The target is Protein S100, from Bilateria.

Target sequence: MNLQTAMMTIIGVFRKNAGQDKTLNKAELKTLLEAEFQGLLGNAKDKNVIDELFKELDQDGNGSVDFTEFVTMVAALSVAINGMG

Starting minibinder sequence: SRRALRRRRIRRVLLEHLDFLARAVLFFNKKFGGADPSLSDEAQVERIKRLMRGYIDRAARAAVNIVFN

Predicted starting complex, target first:
């Protein structure tokens, strides 16, 4: 799979979960992360992690995450997951 | 620390692929209404790259927290 195909998949995931304003609020981001990164979030001890993540990504303070912020976060997660040390 | 090293590695990899990621965002923006047609593609890519650079450290920190905590 090349990077263009991977990005089309990421676009599809974002559109599926984003609201009509084409951004993700906190609940939508949580749903997306649970659906796509379920194994990483299986430990519910840190329920505030999603809240903190959302605050880190919601740079404008408008209560939502746009596609640029989402792509940057997904890329960072992918590197972290695939980083074996 | 291990967390700092992991964040630095993530940031470095993101920077290495920044141009590709920015072009993928431009593709999305053109298709779904976020592009500025008064700008050339290259100008839009450079603006997106600046925005992504502004998020990279926060994205790396968040990824470490999610994956390794």
């Amino acid at each position: 799979m090349n990077l263009q195909t991977a990005m089309m998949t990421i676009i599809g995931v974002f559109r599926k979960n984003a609201g009509q304003d084409k951004t993700l609020n906190k609940a939508e981001l949580k749903t997306l992360l649970e659906a796509e990164f379920q194994g990483l979030l299986g430990n519910a001890k840190d329920k505030n992690v999603i809240d903190e993540l959302f605050k880190e990504l919601d740079q404008d303070g408008n209560g939502s995450v746009d596609f640029t912020e989402f792509v940057t976060m997904v890329a960072a997660l992918s590197v972290a997951i695939n980083g074996m040390g | 620390s291990r967390r700092a090293l992991r964040r630095r590695r993530i940031r470095r990899v993101l920077l290495e692929h920044l141009d590709f990621l920015a072009r993928a965002v431009l593709f999305f923006n053109k298709k779904f209404g976020g592009a500025d047609p008064s700008l050339s593609d290259e100008a839009q890519v450079e603006r997106i790259k600046r925005l992504m650079r502004g998020y990279i450290d926060r994205a790396a920190r968040a990824a470490v927290n999610i994956v390794f905590n």

All structures and binding outcomes described here were computed, and none was measured.

The first trial made the substitution p.Leu21Val in the binder's first helix, where the leucine rested against target Val71 and Ala75. The result was a large predicted loss, and the starting design remained the reference. The variant could not be placed reliably on the target. Valine is shorter than leucine and less suited to a helix, so it may have left a gap against these residues.

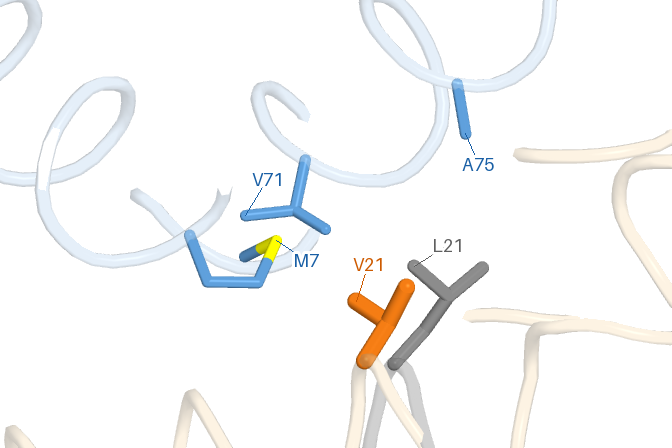
The p.Leu21Val variant laid onto the reference pose, with the old side chain gray, the new one orange, and target Met7, Val71 and Ala75 blue. These views use one predicted model apiece and draw its polar contacts as dashes; a bond that most other predictions lack is treated as absent in the text.

Trial 2 introduced p.Phe28Tyr farther along that helix, at a ring that touched target Ile11, Phe14 and Phe67. The variant ranked higher and became the reference. Tyrosine kept those partners and also reached target Arg15, although binder Phe20 lost contact with target Met7, and binder Tyr55 with target Gln59. A ring with a polar tip probably suited a hydrophobic patch bordered by arginine.

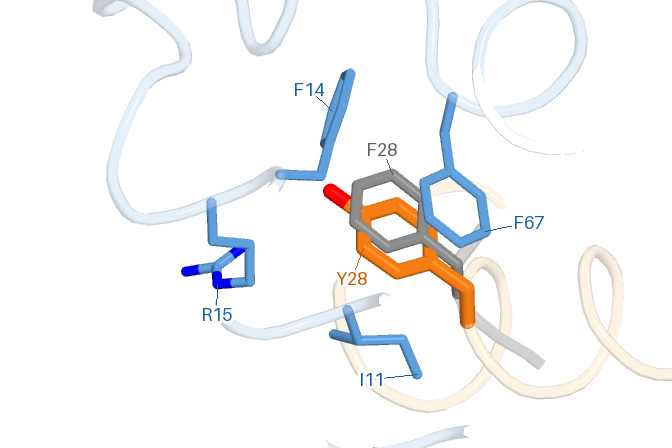
The substitution p.Phe28Tyr beside target Ile11, Phe14, Arg15 and Phe67.

In trial 3, p.Ile10Phe replaced a first-helix isoleucine that lay against target Ala76, Val79 and Ala80. It scored far below the reference and was dropped. No dependable binding arrangement emerged. The small target alanines presumably let the helices approach closely, leaving too little room for a rigid ring.

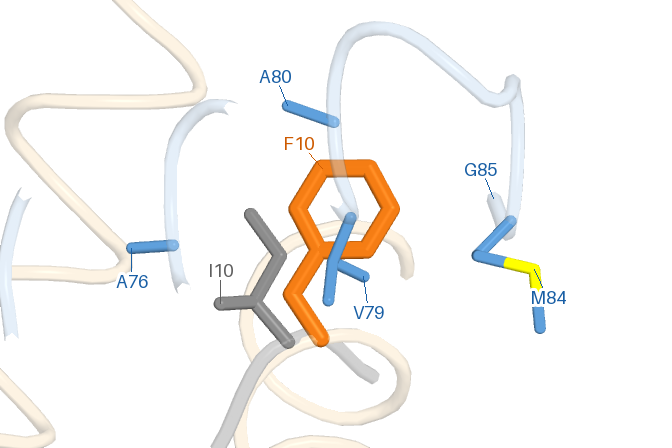
The substitution p.Ile10Phe near target Ala76, Val79, Ala80 and Met84.

Trial 4 combined p.Arg9His/p.Tyr28Leu in the first helix. Binder Arg9 had hydrogen-bonded to the backbone of target Val79, while the tyrosine touched target Ile11, Phe14, Arg15 and Phe67. The pair was predicted to impair binding severely and was not kept. Its position on the target was uncertain. Loss of the broad aromatic surface was a plausible cause, but the two effects could not be separated.

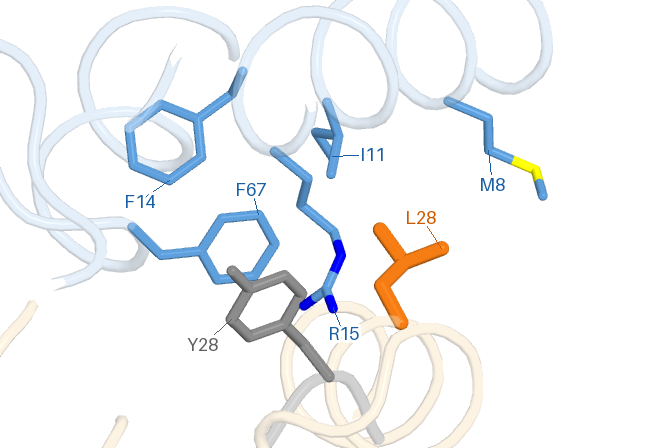
The substitution p.Tyr28Leu with target Ile11, Phe14, Arg15 and Phe67.

Trial 5 tested p.Ala24Phe, at a first-helix alanine that only grazed target Met7 and Phe67. A predicted gain made this variant the reference, carrying Phe24 along with Tyr28. The new ring settled among target Met7, Ile10, Ile11, Phe67 and Val71, apparently filling a hydrophobic pocket that a methyl group had left mostly empty. Elsewhere, binder Tyr55 regained target Gln59, and binder Ala62 lost contact with target Met73.

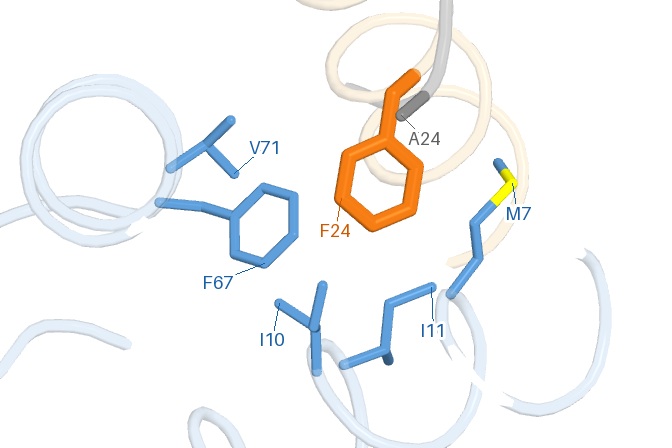
The substitution p.Ala24Phe among target Met7, Ile10, Ile11, Phe67 and Val71.

Trial 6 changed the second helix with p.Tyr55Leu/p.Ile66Leu. The tyrosine had touched target Leu57, Gln59, Glu69 and Thr72 and hydrogen-bonded to the Leu57 backbone; the isoleucine had met target Leu40, Leu53 and Leu77. The variant scored above the reference, and both substitutions were carried forward.

Binder Leu55 kept the same neighbors without the hydrogen bond. Binder Leu66 lay against target Val49, Leu53 and Leu77, and its backbone hydrogen-bonded to that of target Gly42 and Asn43. Binder Asn65 and Phe68 gained backbone hydrogen bonds with target Asn43, and binder Tyr28 gained a hydrogen bond to target Arg15. A better fit between the binder's end and the target loop may explain the predicted gain, though neither substitution was tested alone.

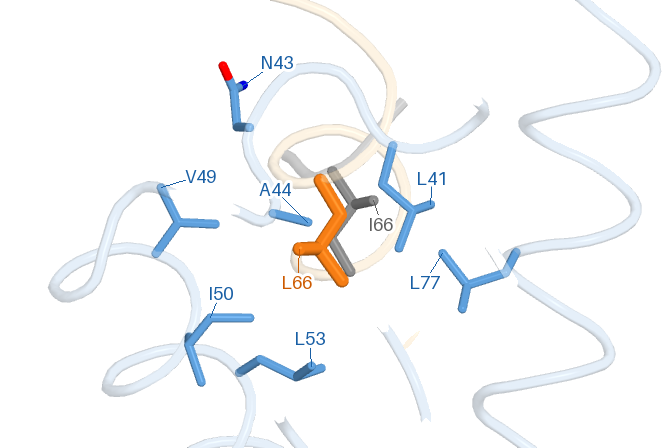
The substitution p.Ile66Leu beside target Asn43, Val49, Leu53 and Leu77.

Trial 7 paired p.Phe32Glu/p.Leu66Phe. Binder Phe32, in the first helix, had leaned on target Ile11 and Arg15, and the leucine on target Val49, Leu53 and Leu77. The pair ranked about level with the reference, which stood. Glutamate formed salt bridges with target Arg15 and Lys22 and a backbone hydrogen bond with the latter, while the new ring additionally reached target Leu33, Leu40 and Leu41. However, the hydrogen bonds to target Gly42 and Asn43 disappeared, as did that from binder Tyr28 to target Arg15. The new interactions may merely have paid for those lost.

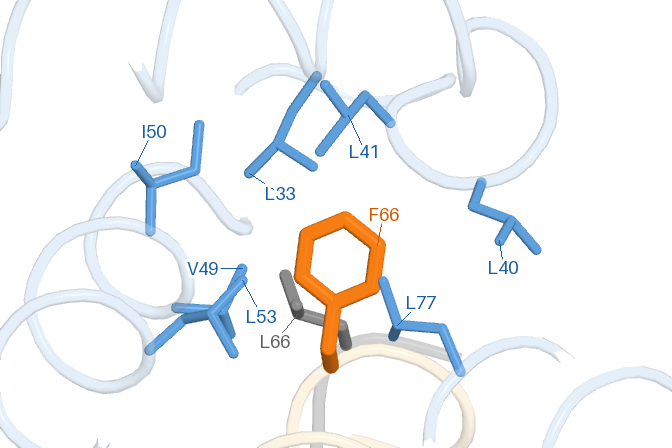
The substitution p.Leu66Phe among target Leu33, Leu40, Leu41, Val49, Leu53 and Leu77.

In trial 8, p.Phe32Tyr added a hydroxyl to the ring beside target Ile11 and Arg15. Predicted binding was essentially unchanged, so the reference was retained. Tyrosine touched the same residues, which suggested that the hydroxyl contributed little.

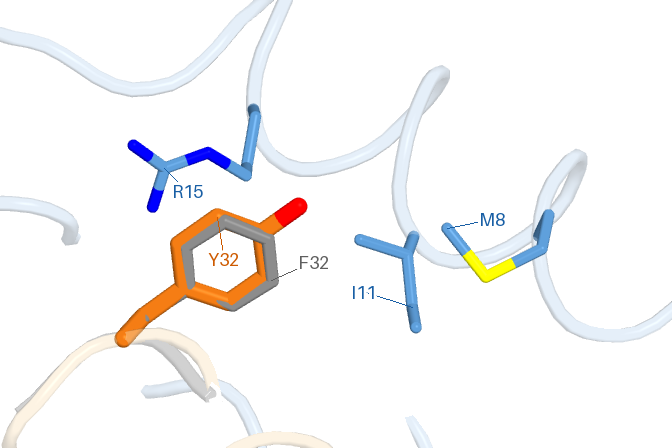
The substitution p.Phe32Tyr near target Met8, Ile11 and Arg15.

Trial 9 placed p.Leu51Arg in the second helix, where leucine had only brushed target Gln59 and Thr68. The variant scored about the same as the reference and was not adopted. Arginine formed salt bridges with target Asp66 and Glu69 and lay along Thr68 and Glu69, while binder Arg9 lost its hydrogen bond to target Val79. Pairing charges requires displacing water, a cost that may have offset the attraction.

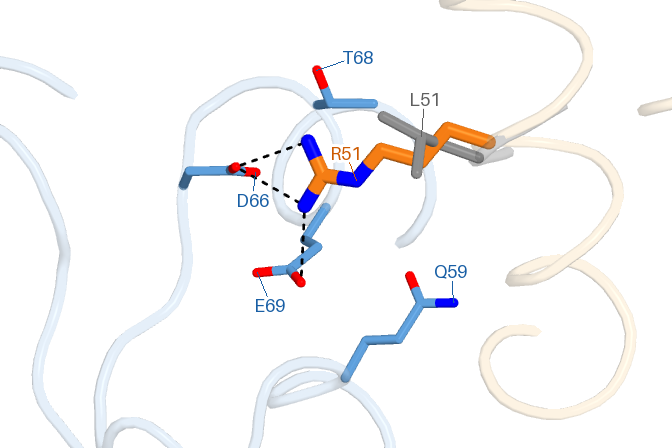
The substitution p.Leu51Arg beside target Gln59, Asp66, Thr68 and Glu69.

Trial 10 made p.Val25Asn/p.Phe32Glu in the first helix. The valine had contacted target Phe67, Thr68 and Val71, and the phenylalanine target Ile11 and Arg15. Neither a gain nor a loss was predicted, and the reference stayed. Asparagine retained only target Thr68, now with a hydrogen bond, and glutamate again paired with target Arg15 and Lys22. Binder Leu55 gained target Thr68, but binder Leu21 lost target Val71 and binder Tyr28 lost its hydrogen bond. Polar interactions seemed to replace hydrophobic ones at roughly equal value.

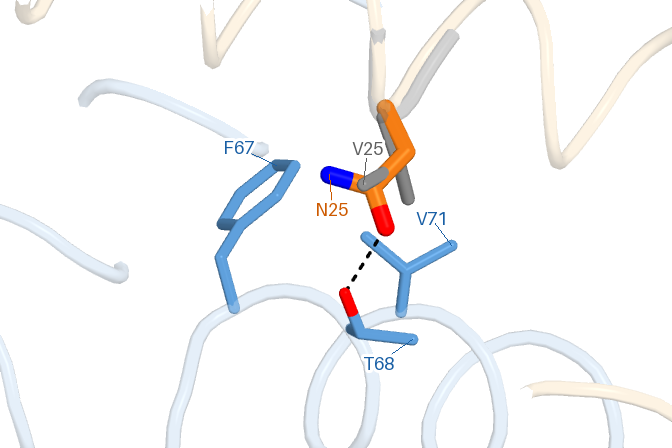
The substitution p.Val25Asn with target Phe67, Thr68 and Val71.

In trial 11, p.Leu14Glu altered a first-helix leucine seated on target Ala75 and Ala76. This variant ranked far lower and was set aside. It yielded no trustworthy complex. The likely difficulty was burying a negative charge against alanines, whose side chains offer no polar partner.

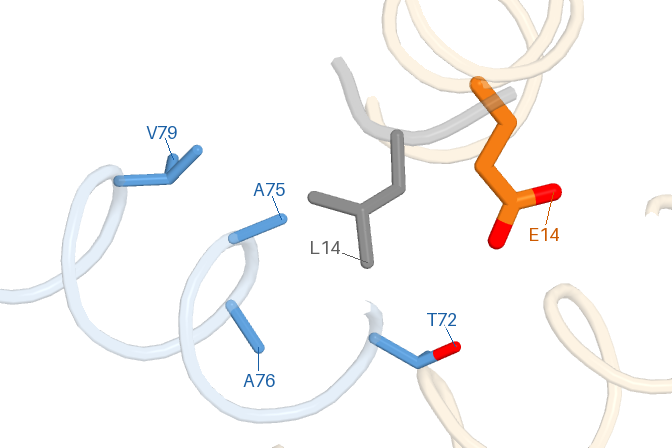
The p.Leu14Glu variant laid onto the reference pose, with target Thr72, Ala75, Ala76 and Val79.

Trial 12 applied p.Phe24Pro to the ring surrounded by target Met7, Ile10, Ile11, Phe67 and Val71. A large predicted loss followed, so phenylalanine stayed. The binder's placement could not be resolved. Proline lacks the backbone amide hydrogen that a helix needs, so it probably distorted the first helix as well as vacating the pocket.

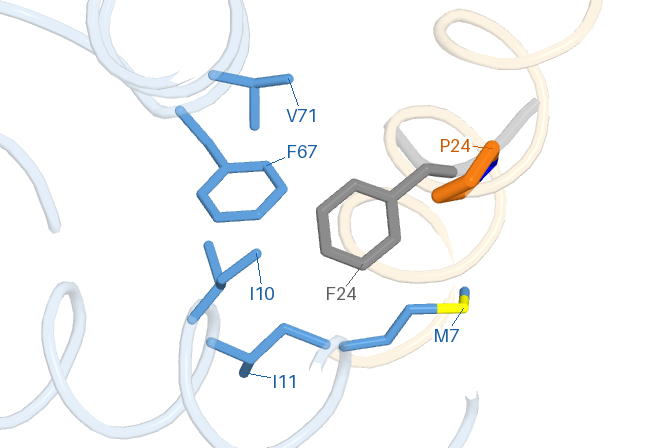
The p.Phe24Pro variant laid onto the reference pose, with target Met7, Ile10, Ile11, Phe67 and Val71.

Trial 13 introduced p.Asn69His at the binder's C terminus, which had made only glancing contact with target Gly42 and Asn43. The ranking hardly moved, and the reference was kept. Histidine lay against target Gly42 and hydrogen-bonded to Asn43, while binder Leu66 gained target Ala44. These added contacts did not explain the flat result, although a mobile chain end may hold them only loosely.

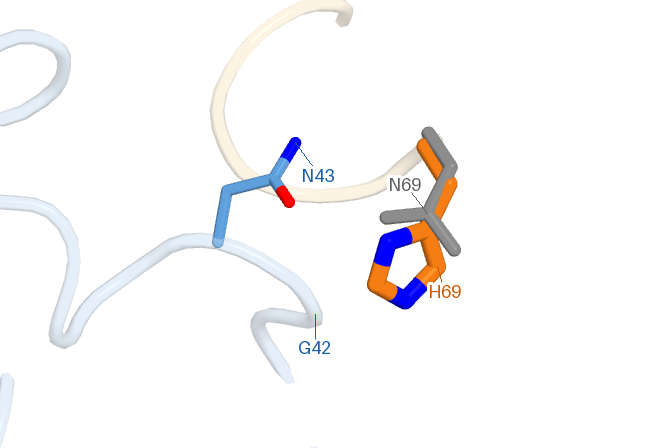
The substitution p.Asn69His beside target Gly42 and Asn43.

Trial 14 joined p.Tyr28Arg/p.Gly54Ile. The tyrosine had covered target Ile11, Phe14 and Phe67 and hydrogen-bonded to Arg15; the glycine, in the second helix, scarcely reached target Gln59. Together they scored far below the reference and were discarded. No reliable contacts could be assigned. Replacing the ring with a positive charge next to target Arg15 was a likely cause, though crowding by the isoleucine could not be excluded.

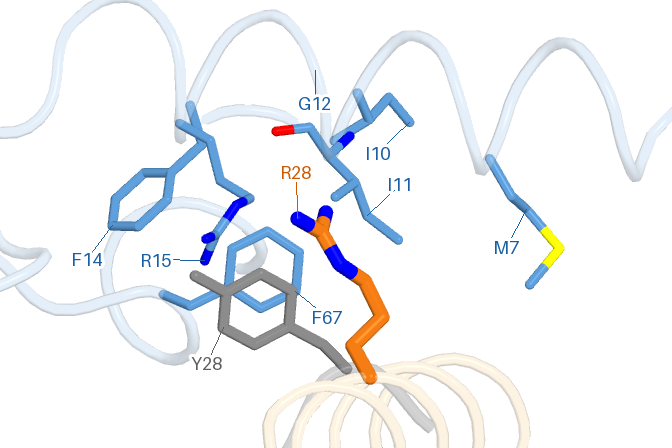
The substitution p.Tyr28Arg laid onto the reference pose, with target Ile11, Phe14, Arg15 and Phe67.

In trial 15, p.Arg9His/p.Val13Met changed two first-helix neighbors of target Val79: the arginine had hydrogen-bonded to its backbone, and the valine had rested against it. The variant ranked alongside the reference without replacing it. Methionine preserved the contact, whereas histidine lost the bond and only skimmed target Val79. That bond thus appeared dispensable, pointing to p.Tyr28Leu as the likelier source of the predicted loss in trial 4.

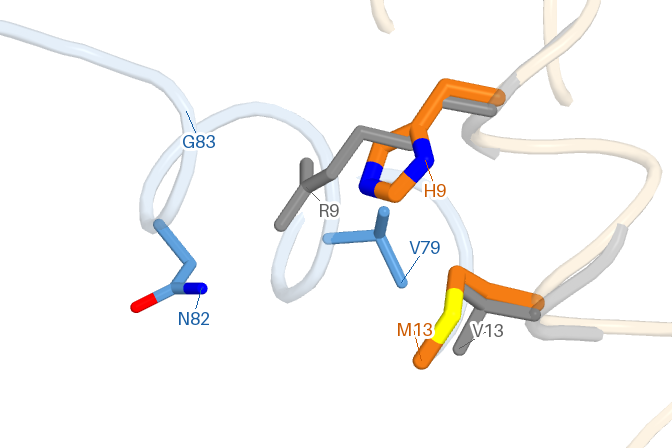
The substitutions p.Arg9His/p.Val13Met near target Val79, Asn82 and Gly83.

Trial 16 tested p.Arg8Ala/p.Phe32Tyr in the first helix. The arginine had no persistent target partner, and the phenylalanine touched target Ile11 and Arg15. Predicted binding stayed about the same, and neither substitution was kept. Alanine likewise made no lasting contact, while tyrosine retained the ring's neighbors and added a backbone hydrogen bond with target Lys22, apparently of little value.

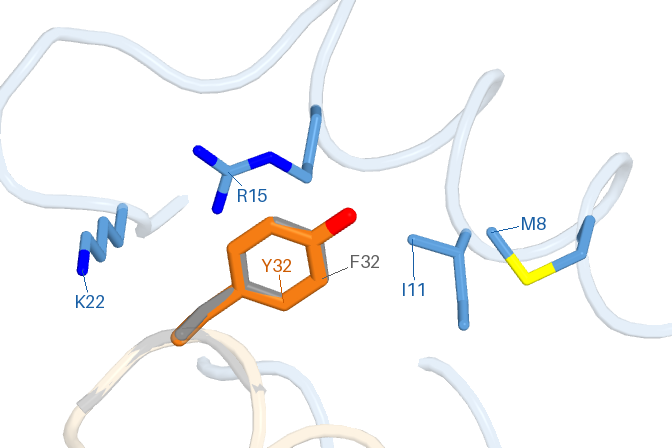
The substitution p.Phe32Tyr with target Met8, Ile11, Arg15 and Lys22.

The best design overall was the reference established in trial 6. It carried p.Ala24Phe/p.Phe28Tyr/p.Tyr55Leu/p.Ile66Leu, ranked far higher than the start, and had a confidently predicted interface.

Final sequence: SRRALRRRRIRRVLLEHLDFLARFVLFYNKKFGGADPSLSDEAQVERIKRLMRGLIDRAARAAVNLVFN

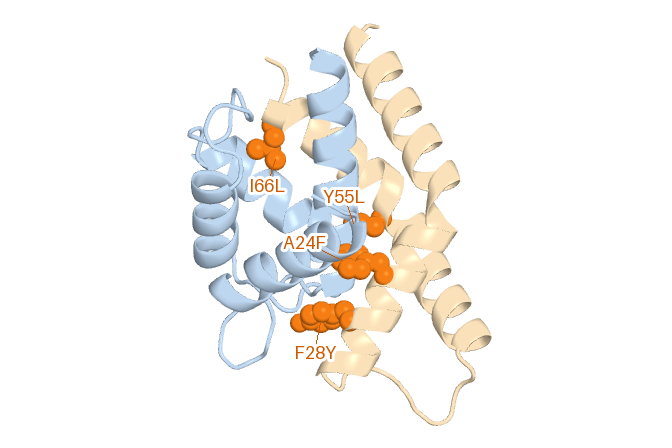
The whole final complex, with the target pale blue, the binder pale orange, and side chains that differ from the start as orange spheres.

For this target, the predictions favored a first helix whose hydrophobic side chains matched the available space. Binder Ile10, Leu14 and Leu21 supplied aliphatic groups against the target helix running through Val71 to Ala80. Aromatic rings suited binder position 24, in the pocket between target Met7 and Phe67, and position 28, where tyrosine also reached target Arg15. On the second helix, leucines at binder positions 55 and 66 were favored as a pair, accompanied by backbone hydrogen bonds to the target loop at Gly42 and Asn43.

Binder positions 8, 9, 13, 25, 32, 51 and 69 tolerated the substitutions tried, some only tested in pairs, but extra salt bridges brought no net predicted gain. The predictions argued against a bulky ring at binder position 10, a negative charge at 14, a shorter branched side chain at 21, proline at 24 and, on the evidence of paired substitutions, removal of the aromatic ring at 28.